User: The target is a DUF386 domain-containing protein from Paenibacillaceae: MIFGDSSKLATREFEIVHPVLREALLRLERTDLKALAPGKYEWDGDRVFLLIQELETAPKTDKKLESHERYVDIQYLIDGEEVIGYARRSSDHIVCQDELESKDFALYEDPAVEMDLLLKPGMFAVFFPADLHRPGVSGIVPGKIKKAVVKISCDLL

The starting nanobody, numbered sequentially like the target, is: QVQLVESGGGLVQAGDSLRLSCAASGRRVLFHSMGWFRQAPGKERERVASIIVLLGITDYADSVKGRFTISRDNAKRTLYLQMNTLKPEDTAVYYCAAEDYSGNEYWGQGTQVTVSS

Predicted complex (target, then binder):
Amino acid sequence: MIFGDSSKLATREFEIVHPVLREALLRLERTDLKALAPGKYEWDGDRVFLLIQELETAPKTDKKLESHERYVDIQYLIDGEEVIGYARRSSDHIVCQDELESKDFALYEDPAVEMDLLLKPGMFAVFFPADLHRPGVSGIVPGKIKKAVVKISCDLL
Amino acid sequence: QVQLVESGGGLVQAGDSLRLSCAASGRRVLFHSMGWFRQAPGKERERVASIIVLLGITDYADSVKGRFTISRDNAKRTLYLQMNTLKPEDTAVYYCAAEDYSGNEYWGQGTQVTVSS
């Protein structure tokens, strides 16, 4: 998992990030994402694509912890405030729904330990297959958000 | 293996337009950059236009600025060169080229563009 801020992409720490991830983050920073309508935008076919989403955040109890195996997620907040739950995958996590072959996701029962990532506009988190994440969680109160999700095929990394 | 195949060349009159296409086939490599190069008889190959694939940043040779436009259909992973207001000086073999993130280069076989006055 990488948790960061797009205002810091010119730093030395981001020079050592995989070039595809770094360029995807740079493109997010340079794009007028607020002007994009919700939908799917292909950057390189099904290998790299952008999802623009508008949704209302909800209490943690209404959201599921999930994983992906075929794609790495860049979760980037455009507007509003979002909490994303994070857990490092371990053997004590219990799968409650497995759609990995058909839809590239699995859902998990709530773990004993989970970390909260508070995102403000311009902040992002990168989730690899070994990372569990709970997107769309509200902070103090539910609110509307706009977010970008970049999907990068794991074969590129 | 990766293959680049150009199409859309031909014989046109000065002032006409032409659109070149470059399709990639074989192993699906994410290119860092793609571009168009041209070579006229007795001259060195020169860069015409280029694009950084993920960033969308374009660059043009001075001789074609304002007349040529490079673009990419990201869904089909197809590169284009729209050539407007063609001149006899634009007569050349046009090559599609790409570079991956490891620095490997890929070249097409070329397509002839001939502009008669």
């Amino acid at each position: 998992m990488i948790f960061g801020d797009s205002s810091k992409l010119a730093t030395r720490e981001f020079e050592i990030v995989h070039p595809v991830l770094r360029e995807a983050l740079l493109r997010l920073e340079r794009t007028d994402l607020k002007a994009l309508a919700p939908g799917k935008y292909e950057w390189d076919g099904d290998r790299v694509f952008l999802l623009i989403q508008e949704l209302e955040t909800a209490p943690k109890t209404d959201k599921k912890l999930e994983s992906h195996e075929r794609y790495v997620d860049i979760q980037y907040l455009i507007d509003g405030e979002e909490v994303i739950g994070y857990a490092r995958r371990s053997s004590d996590h219990i799968v409650c729904q497995d759609e990995l072959e058909s839809k590239d996701f699995a859902l998990y029962e709530d773990p004993a330990v989970e970390m909260d990532l508070l995102l403000k506009p311009g902040m992002f988190a990168v989730f690899f297959p070994a990372d569990l994440h709970r997107p769309g969680v509200s902070g103090i109160v539910p609110g509307k958000i706009k977010k970008a999700v970049v999907k990068i095929s794991c074969d590129l990394l | 293996q990766v293959q680049l195949v150009e199409s859309g060349g031909g014989l046109v009159q000065a002032g006409d337009s032409l659109r070149l296409s470059c399709a990639a086939s074989g192993r699906r490599v994410l290119f860092h950059s793609m571009g168009w190069f041209r070579q006229a008889p007795g001259k060195e190959r020169e860069r015409v236009a280029s694009i950084i694939v993920l960033l969308g940043i374009t660059d043009y040779a001075d001789s074609v600025k304002g007349r040529f436009t490079i673009s990419r259909d990201n869904a089909k992973r197809t590169l284009y060169l729209q050539m407007n207001t063609l001149k006899p000086e634009d007569t050349a073999v046009y090559y599609c080229a790409a570079e991956d993130y490891s620095g490997n280069e890929y070249w097409g076989q070329g397509t002839q563009v001939t502009v008669s006055s």

How does it sit?

Expert: Every structure and outcome here is a computer prediction, not a laboratory measurement. The binder's CDR2 residues L54, L55 and I57 lie along the target's E23, L26, R27 and R30. From CDR1 and CDR3, L30 and Y101 cover target V20, while H32 and Y101 hydrogen-bond to target E23. Binder R28 and framework residues R72, N74 and R77 engage the target's E42 to R47 stretch.

User: Binder G56, in CDR2, has no steady contact. Is predicted binding better after G56N?

Expert: Better, yes, and this candidate becomes the incumbent. N56 only grazes target R27, so contacts explain little; replacing glycine may steady the loop.

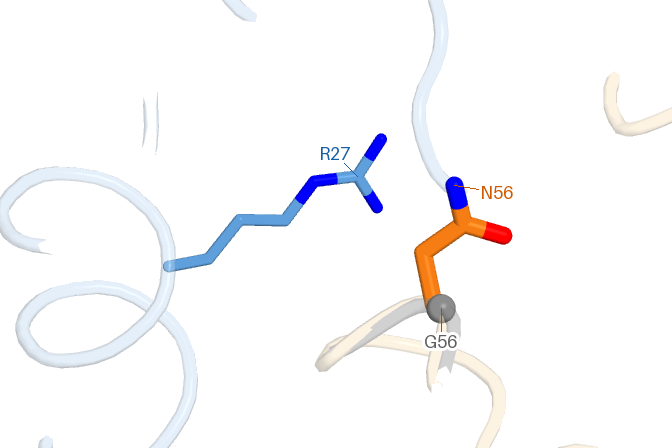
G56N beside target R27, with the old side chain gray, the new one orange and target residues blue. These views use one predicted model apiece and draw its polar contacts as dashes; only those that persist from model to model count as bonds in the text.

User: Binder V53 brushes target R27 and W43, L55 meets E23, L26 and R30, I57 rests on R30, and Y101 covers P19, V20 and E23. Do V53L, L55F, I57V and Y101F leave affinity intact?

Expert: No, predicted affinity drops sharply, and no reliable pose emerges. The replacements are all hydrophobic, so shape may be the problem.

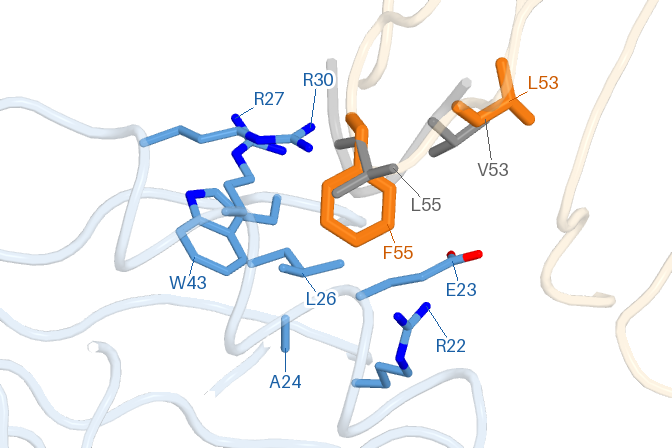
L55F and V53L near target E23, L26, R27 and W43.

User: Binder L30 lies against target V20, D44 and L156, and L54 against V20, E23 and V48. Gain, loss or no change from L30S and L54S, with L55R and I57Q?

Expert: A predicted loss, in a different pose. S30 loses steady contact, while S54, R55 and Q57 move to the target's E54 to E56 stretch, with R55 near the like-charged target K144. Making these hydrophobic positions polar probably removes what anchors the original site.

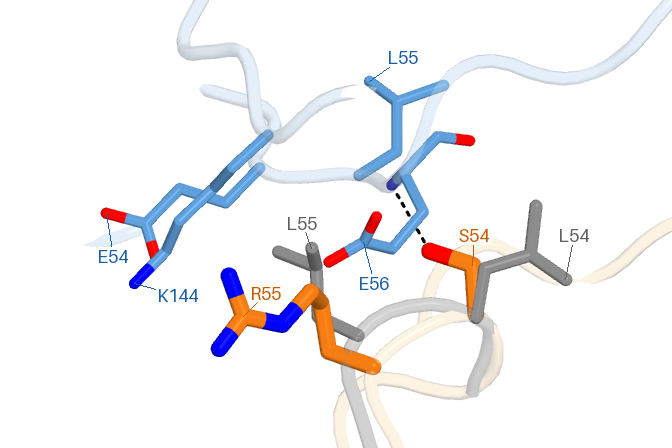
L55R and L54S near target E54, L55, E56 and K144, with the old binder overlaid on the new pose.

User: Binder L54 also makes a backbone hydrogen bond with target R27. Would L54W alone make a stronger or weaker binder?

Expert: Much weaker, as modelled. W54 keeps leucine's neighbors and adds target A24, but the backbone bond disappears. Binder R28 gains a salt bridge to target D44 as R72 loses its own, and N74 lets go of target W43 and G45. The bulky ring seems to dislodge the framework.

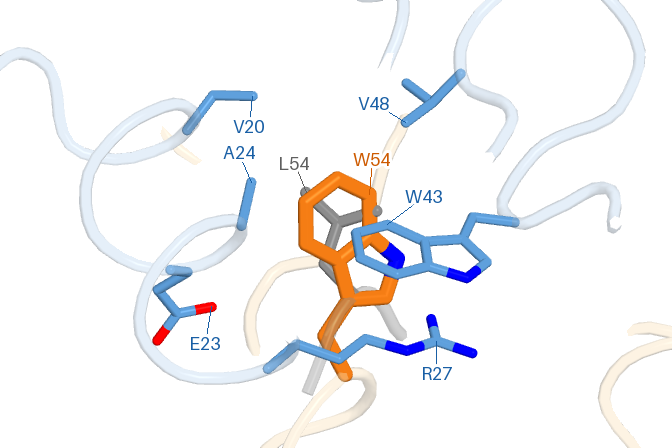
L54W among target V20, E23, A24, R27 and V48.

User: Binder H32 and Y101 hydrogen-bond to target E23, while L30 and L54 cover V20. Could L30S, H32Y, L54E and Y101H tighten the hold?

Expert: No, the predicted hold is far looser, with no dependable placement. One suspect is glutamate at 54, which would face hydrophobic residues and the like-charged target E23.

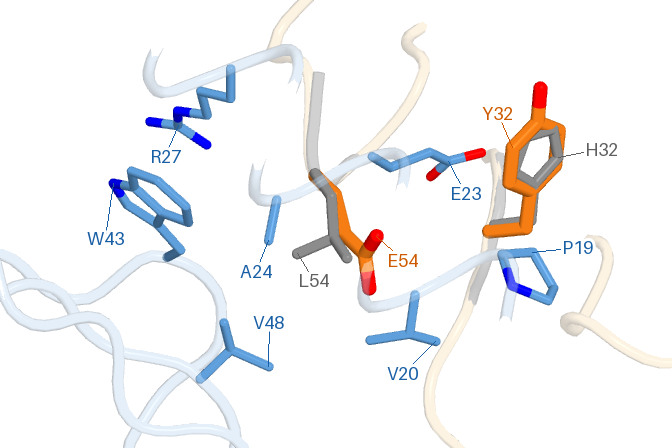
L54E and H32Y near target V20, E23 and V48, overlaid on the earlier pose.

User: Binder R28 forms a salt bridge with target D46 and a backbone bond with R47; L55, I57 and Y101 line the helical surface. Does a candidate with R28L, L55P, I57L and Y101F outperform the incumbent?

Expert: No, it is predicted to underperform badly, and its position is unresolved. Proline could distort CDR2, though no replacement is isolated here.

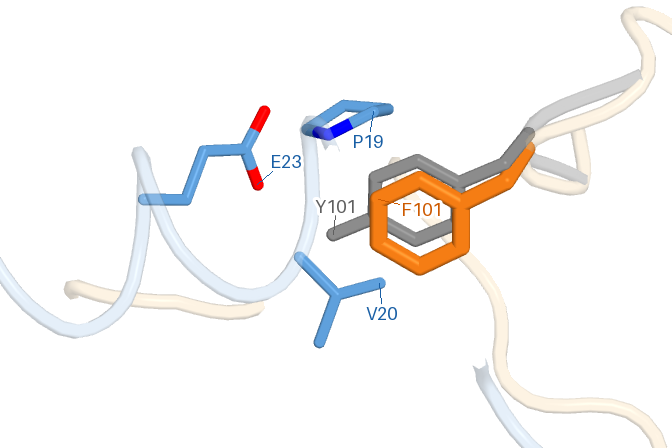
Y101F beside target P19, V20 and E23, overlaid on the earlier pose.

User: Binder V53 and N56 graze target R27, L54 reaches V48, and R28 pairs with D46. Is binding better after R28H, V53S, L54R and N56Y?

Expert: No, it is computed to be far worse, without a trustworthy pose. Arginine at 54 plausibly brings too much length and charge to a largely hydrophobic spot.

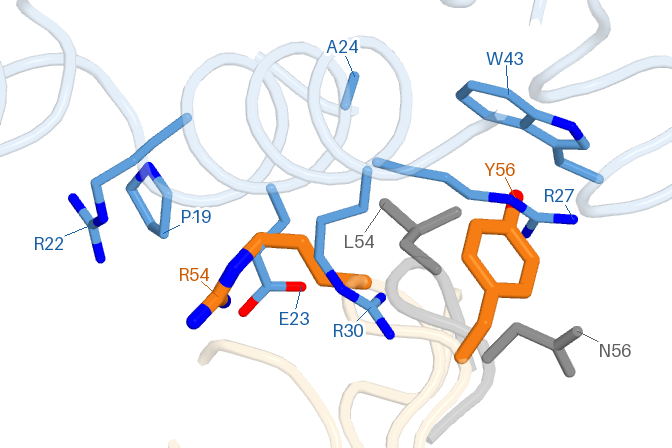
L54R and N56Y near target E23, R27 and R30, overlaid on the earlier pose.

User: Binder L55 nestles against target E23 and L26, with a backbone bond to R30. Does L55F by itself leave affinity intact?

Expert: No, expected affinity plunges and the binder finds no convincing position. The rigid ring probably fits poorly, and this replacement could suffice to explain the earlier result that includes it.

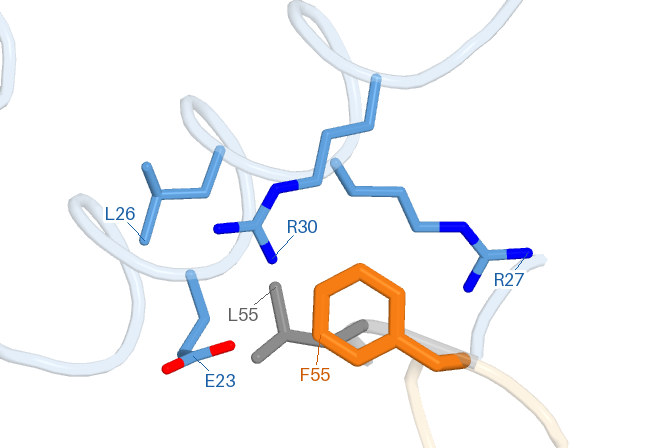
L55F among target E23, L26, R27 and R30.

User: Gain, loss or no change from L55K, at that same spot by target E23 and L26?

Expert: A large predicted loss, again with no reliable pose. Lysine might pair with target E23, but it gives up leucine's branched hydrophobic tip and brings positive charge near target R27 and R30.

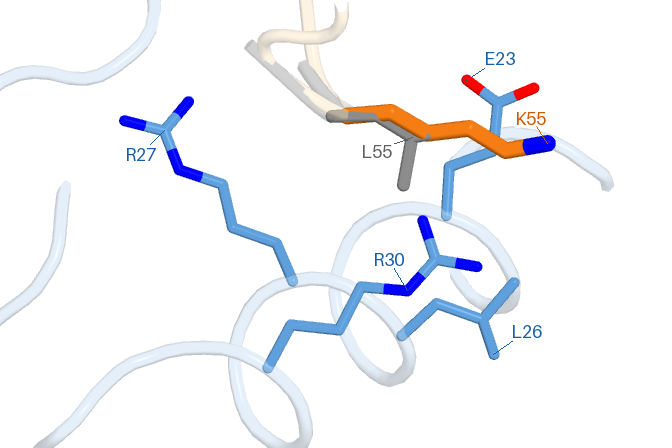
L55K among target E23, L26, R27 and R30.

User: Binder R28 and L30 contact target D46 and L156 respectively, while N56 and I57 sit by R27 and R30. Stronger or weaker with R28S, L30Y, N56R and I57F?

Expert: Far weaker in the prediction, with the docking uncertain. The added rings may crowd the interface, or R56 may repel the target's arginines.

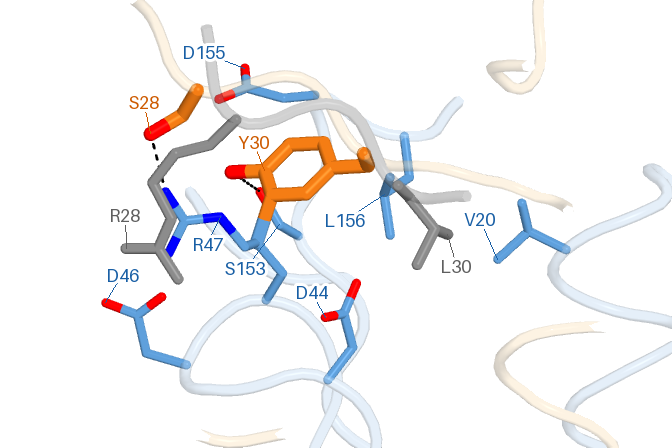
L30Y and R28S near target V20, D44, D46, R47 and L156.

User: Could L54F, replacing the binder leucine against target V20, E23 and V48, give a tighter hold?

Expert: No, a much looser one is predicted, and no credible pose remains. Together with the tryptophan result, this suggests little room for an aromatic ring.

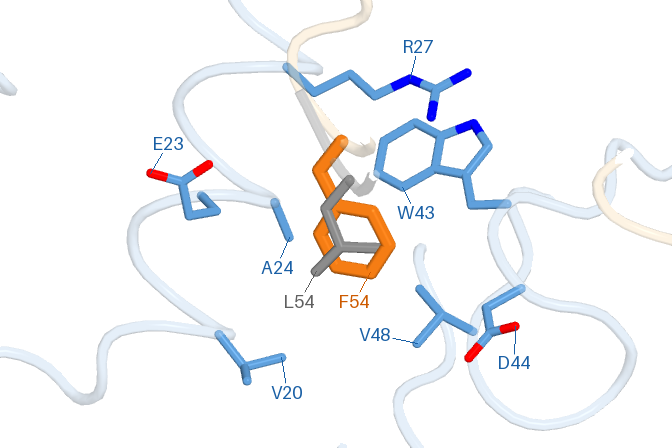
L54F among target V20, E23, R27 and V48.

User: Binder H32, L54 and Y101 all touch target E23, and I57 touches R30. Does H32R with L54I, I57L and Y101M outperform the incumbent?

Expert: No, it falls far short in modelled binding and cannot be placed reliably. Branching at 54 may matter even when size is preserved, but the other replacements could equally be responsible.

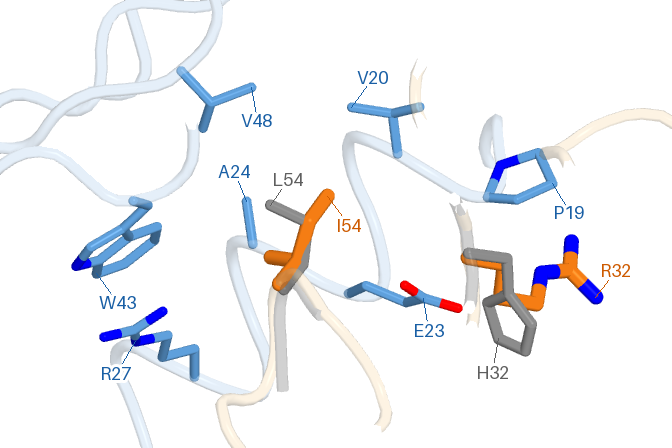
L54I and H32R near target P19, V20, E23 and V48.

User: Binder H32 and Y101 bond to target E23, N56 brushes R27, and S102 has no steady partner. Is binding better after H32Y, N56D, Y101F and S102G?

Expert: No, it is predicted to be worse. Y32 and F101 touch target E23 without hydrogen bonds, D56 merely skims R27 and R30, and G102 stays free. Binder N74 and R77 also lose contacts around target D44. Leaving E23 without either polar partner may be costly.

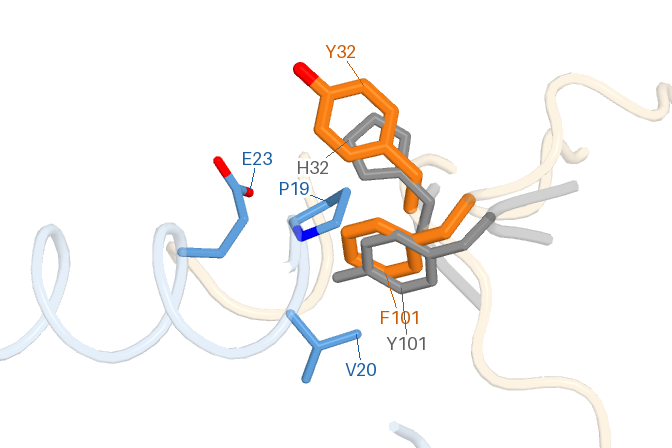
Y101F and H32Y beside target P19, V20 and E23.

User: Does R28H alone leave affinity intact, given the binder arginine's salt bridge with target D46?

Expert: Yes, predicted affinity is about the same, and the incumbent stays. H28 keeps the backbone bond with target R47 and leans against it, so the lost salt bridge appears dispensable.

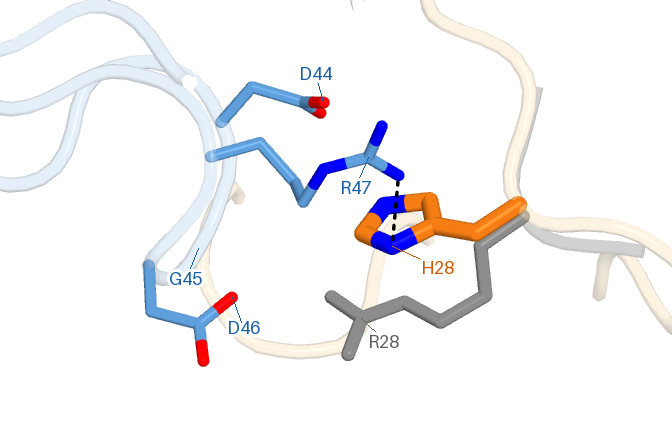
R28H near target D46 and R47.

User: Binder L30 and Y101 flank target V20, L55 meets E23 and L26, and I57 meets R30. Gain, loss or no change from L30G, L55D, I57L and Y101F?

Expert: A heavy computed loss, with no settled pose. Glycine strips away hydrophobic packing and aspartate would face target E23; either could contribute.

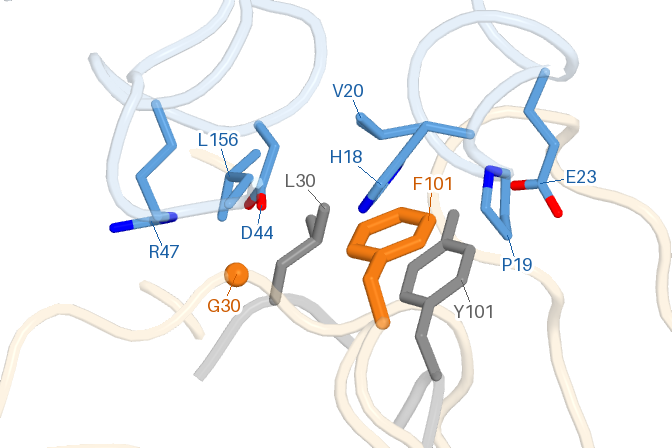
Y101F and L30G near target P19, V20, E23 and L156.

User: Binder R28 contacts target D46 and R47, H32 and Y101 bond to E23, and I52 has no steady contact. Stronger or weaker with R28S, H32Q, I52K and Y101F?

Expert: Stronger, by prediction, and the new incumbent carries all four. S28 adds a hydrogen bond to target R47, Q32 bonds to E23, F101 retains the packing, and K52 has no steady partner. Binder V53 and N56 now engage target R27 more closely, and R72 bonds to the backbone of target W43. Q32 may make tyrosine's hydroxyl unnecessary, but the credit belongs to the set.

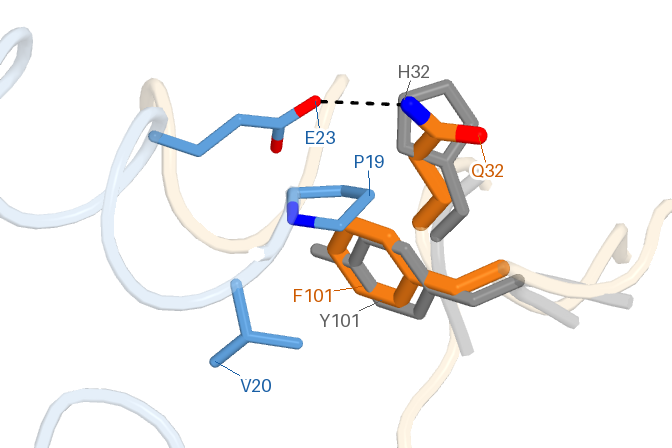
Y101F and H32Q beside target P19, V20 and E23.

User: Now binder S28 bonds to target R47, Q32 to E23, and V53 and L54 to R27. Could S28Y, Q32M, V53A and L54V tighten the hold?

Expert: No, the expected hold is far looser, with no dependable pose. Methionine cannot replace glutamine's hydrogen bond, and the smaller CDR2 side chains may leave gaps.

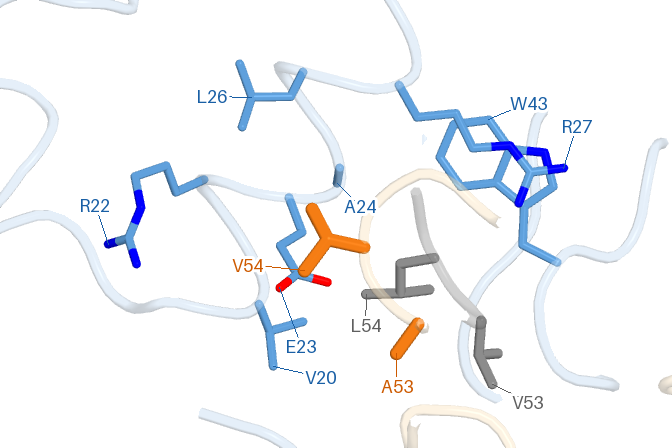
L54V and V53A near target V20, E23, R27 and W43, overlaid on the earlier pose.

User: Binder V29 grazes target R47, Q32 bonds to E23, K52 is free, and N56 rests on R27. Does V29G with Q32Y, K52R and N56G outperform the incumbent?

Expert: No, it underperforms in predicted binding. G29 gains a backbone bond with target R47, R52 forms a salt bridge with E23, and Y32 touches E23. However, G56 loses contact, S28 and V53 each lose a hydrogen bond, and L54 leaves target V20. The new bonds apparently fail to compensate.

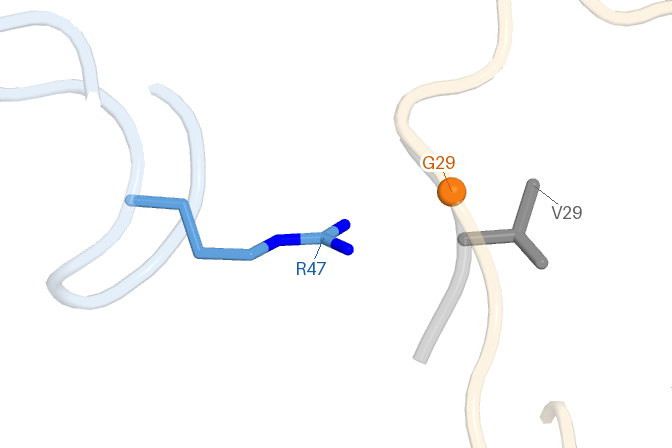
V29G beside target R47.

User: Which design comes out best?

Expert: The one carrying R28S, H32Q, I52K, G56N and Y101F, predicted to bind far better than the start, with a confidently modelled interface: QVQLVESGGGLVQAGDSLRLSCAASGRSVLFQSMGWFRQAPGKERERVASIKVLLNITDYADSVKGRFTISRDNAKRTLYLQMNTLKPEDTAVYYCAAEDFSGNEYWGQGTQVTVSS

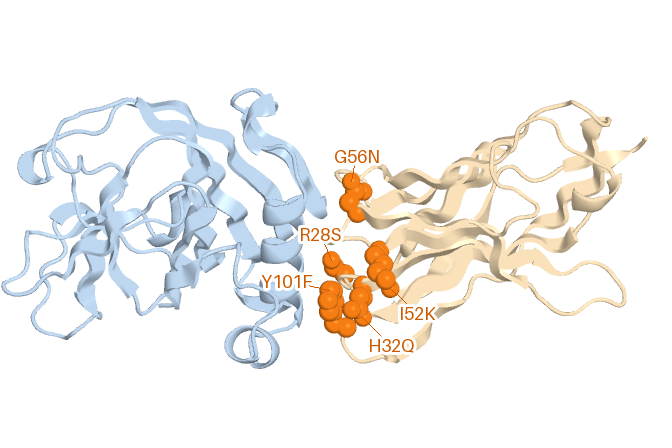
The final complex, with the target pale blue, the binder pale orange and side chains differing from the start as orange spheres.

User: What does this target want from a binder?

Expert: The predictions favor leucine at binder positions 54 and 55, against target V20, V48 and L26. Hydrophobic L30 and I57 and an aromatic residue at 101 complete the packing, though these are only varied in combinations. The favored polar contacts are glutamine at 32 for target E23, asparagine at 56 beside R27, and serine at 28 for R47, where no positive charge seems necessary. Framework R72, N74 and R77 are best kept seated around target D44. The predictions argue against aromatic rings at 54 or 55, lysine at 55 and, less certainly, other charges at either position or tyrosine at 32.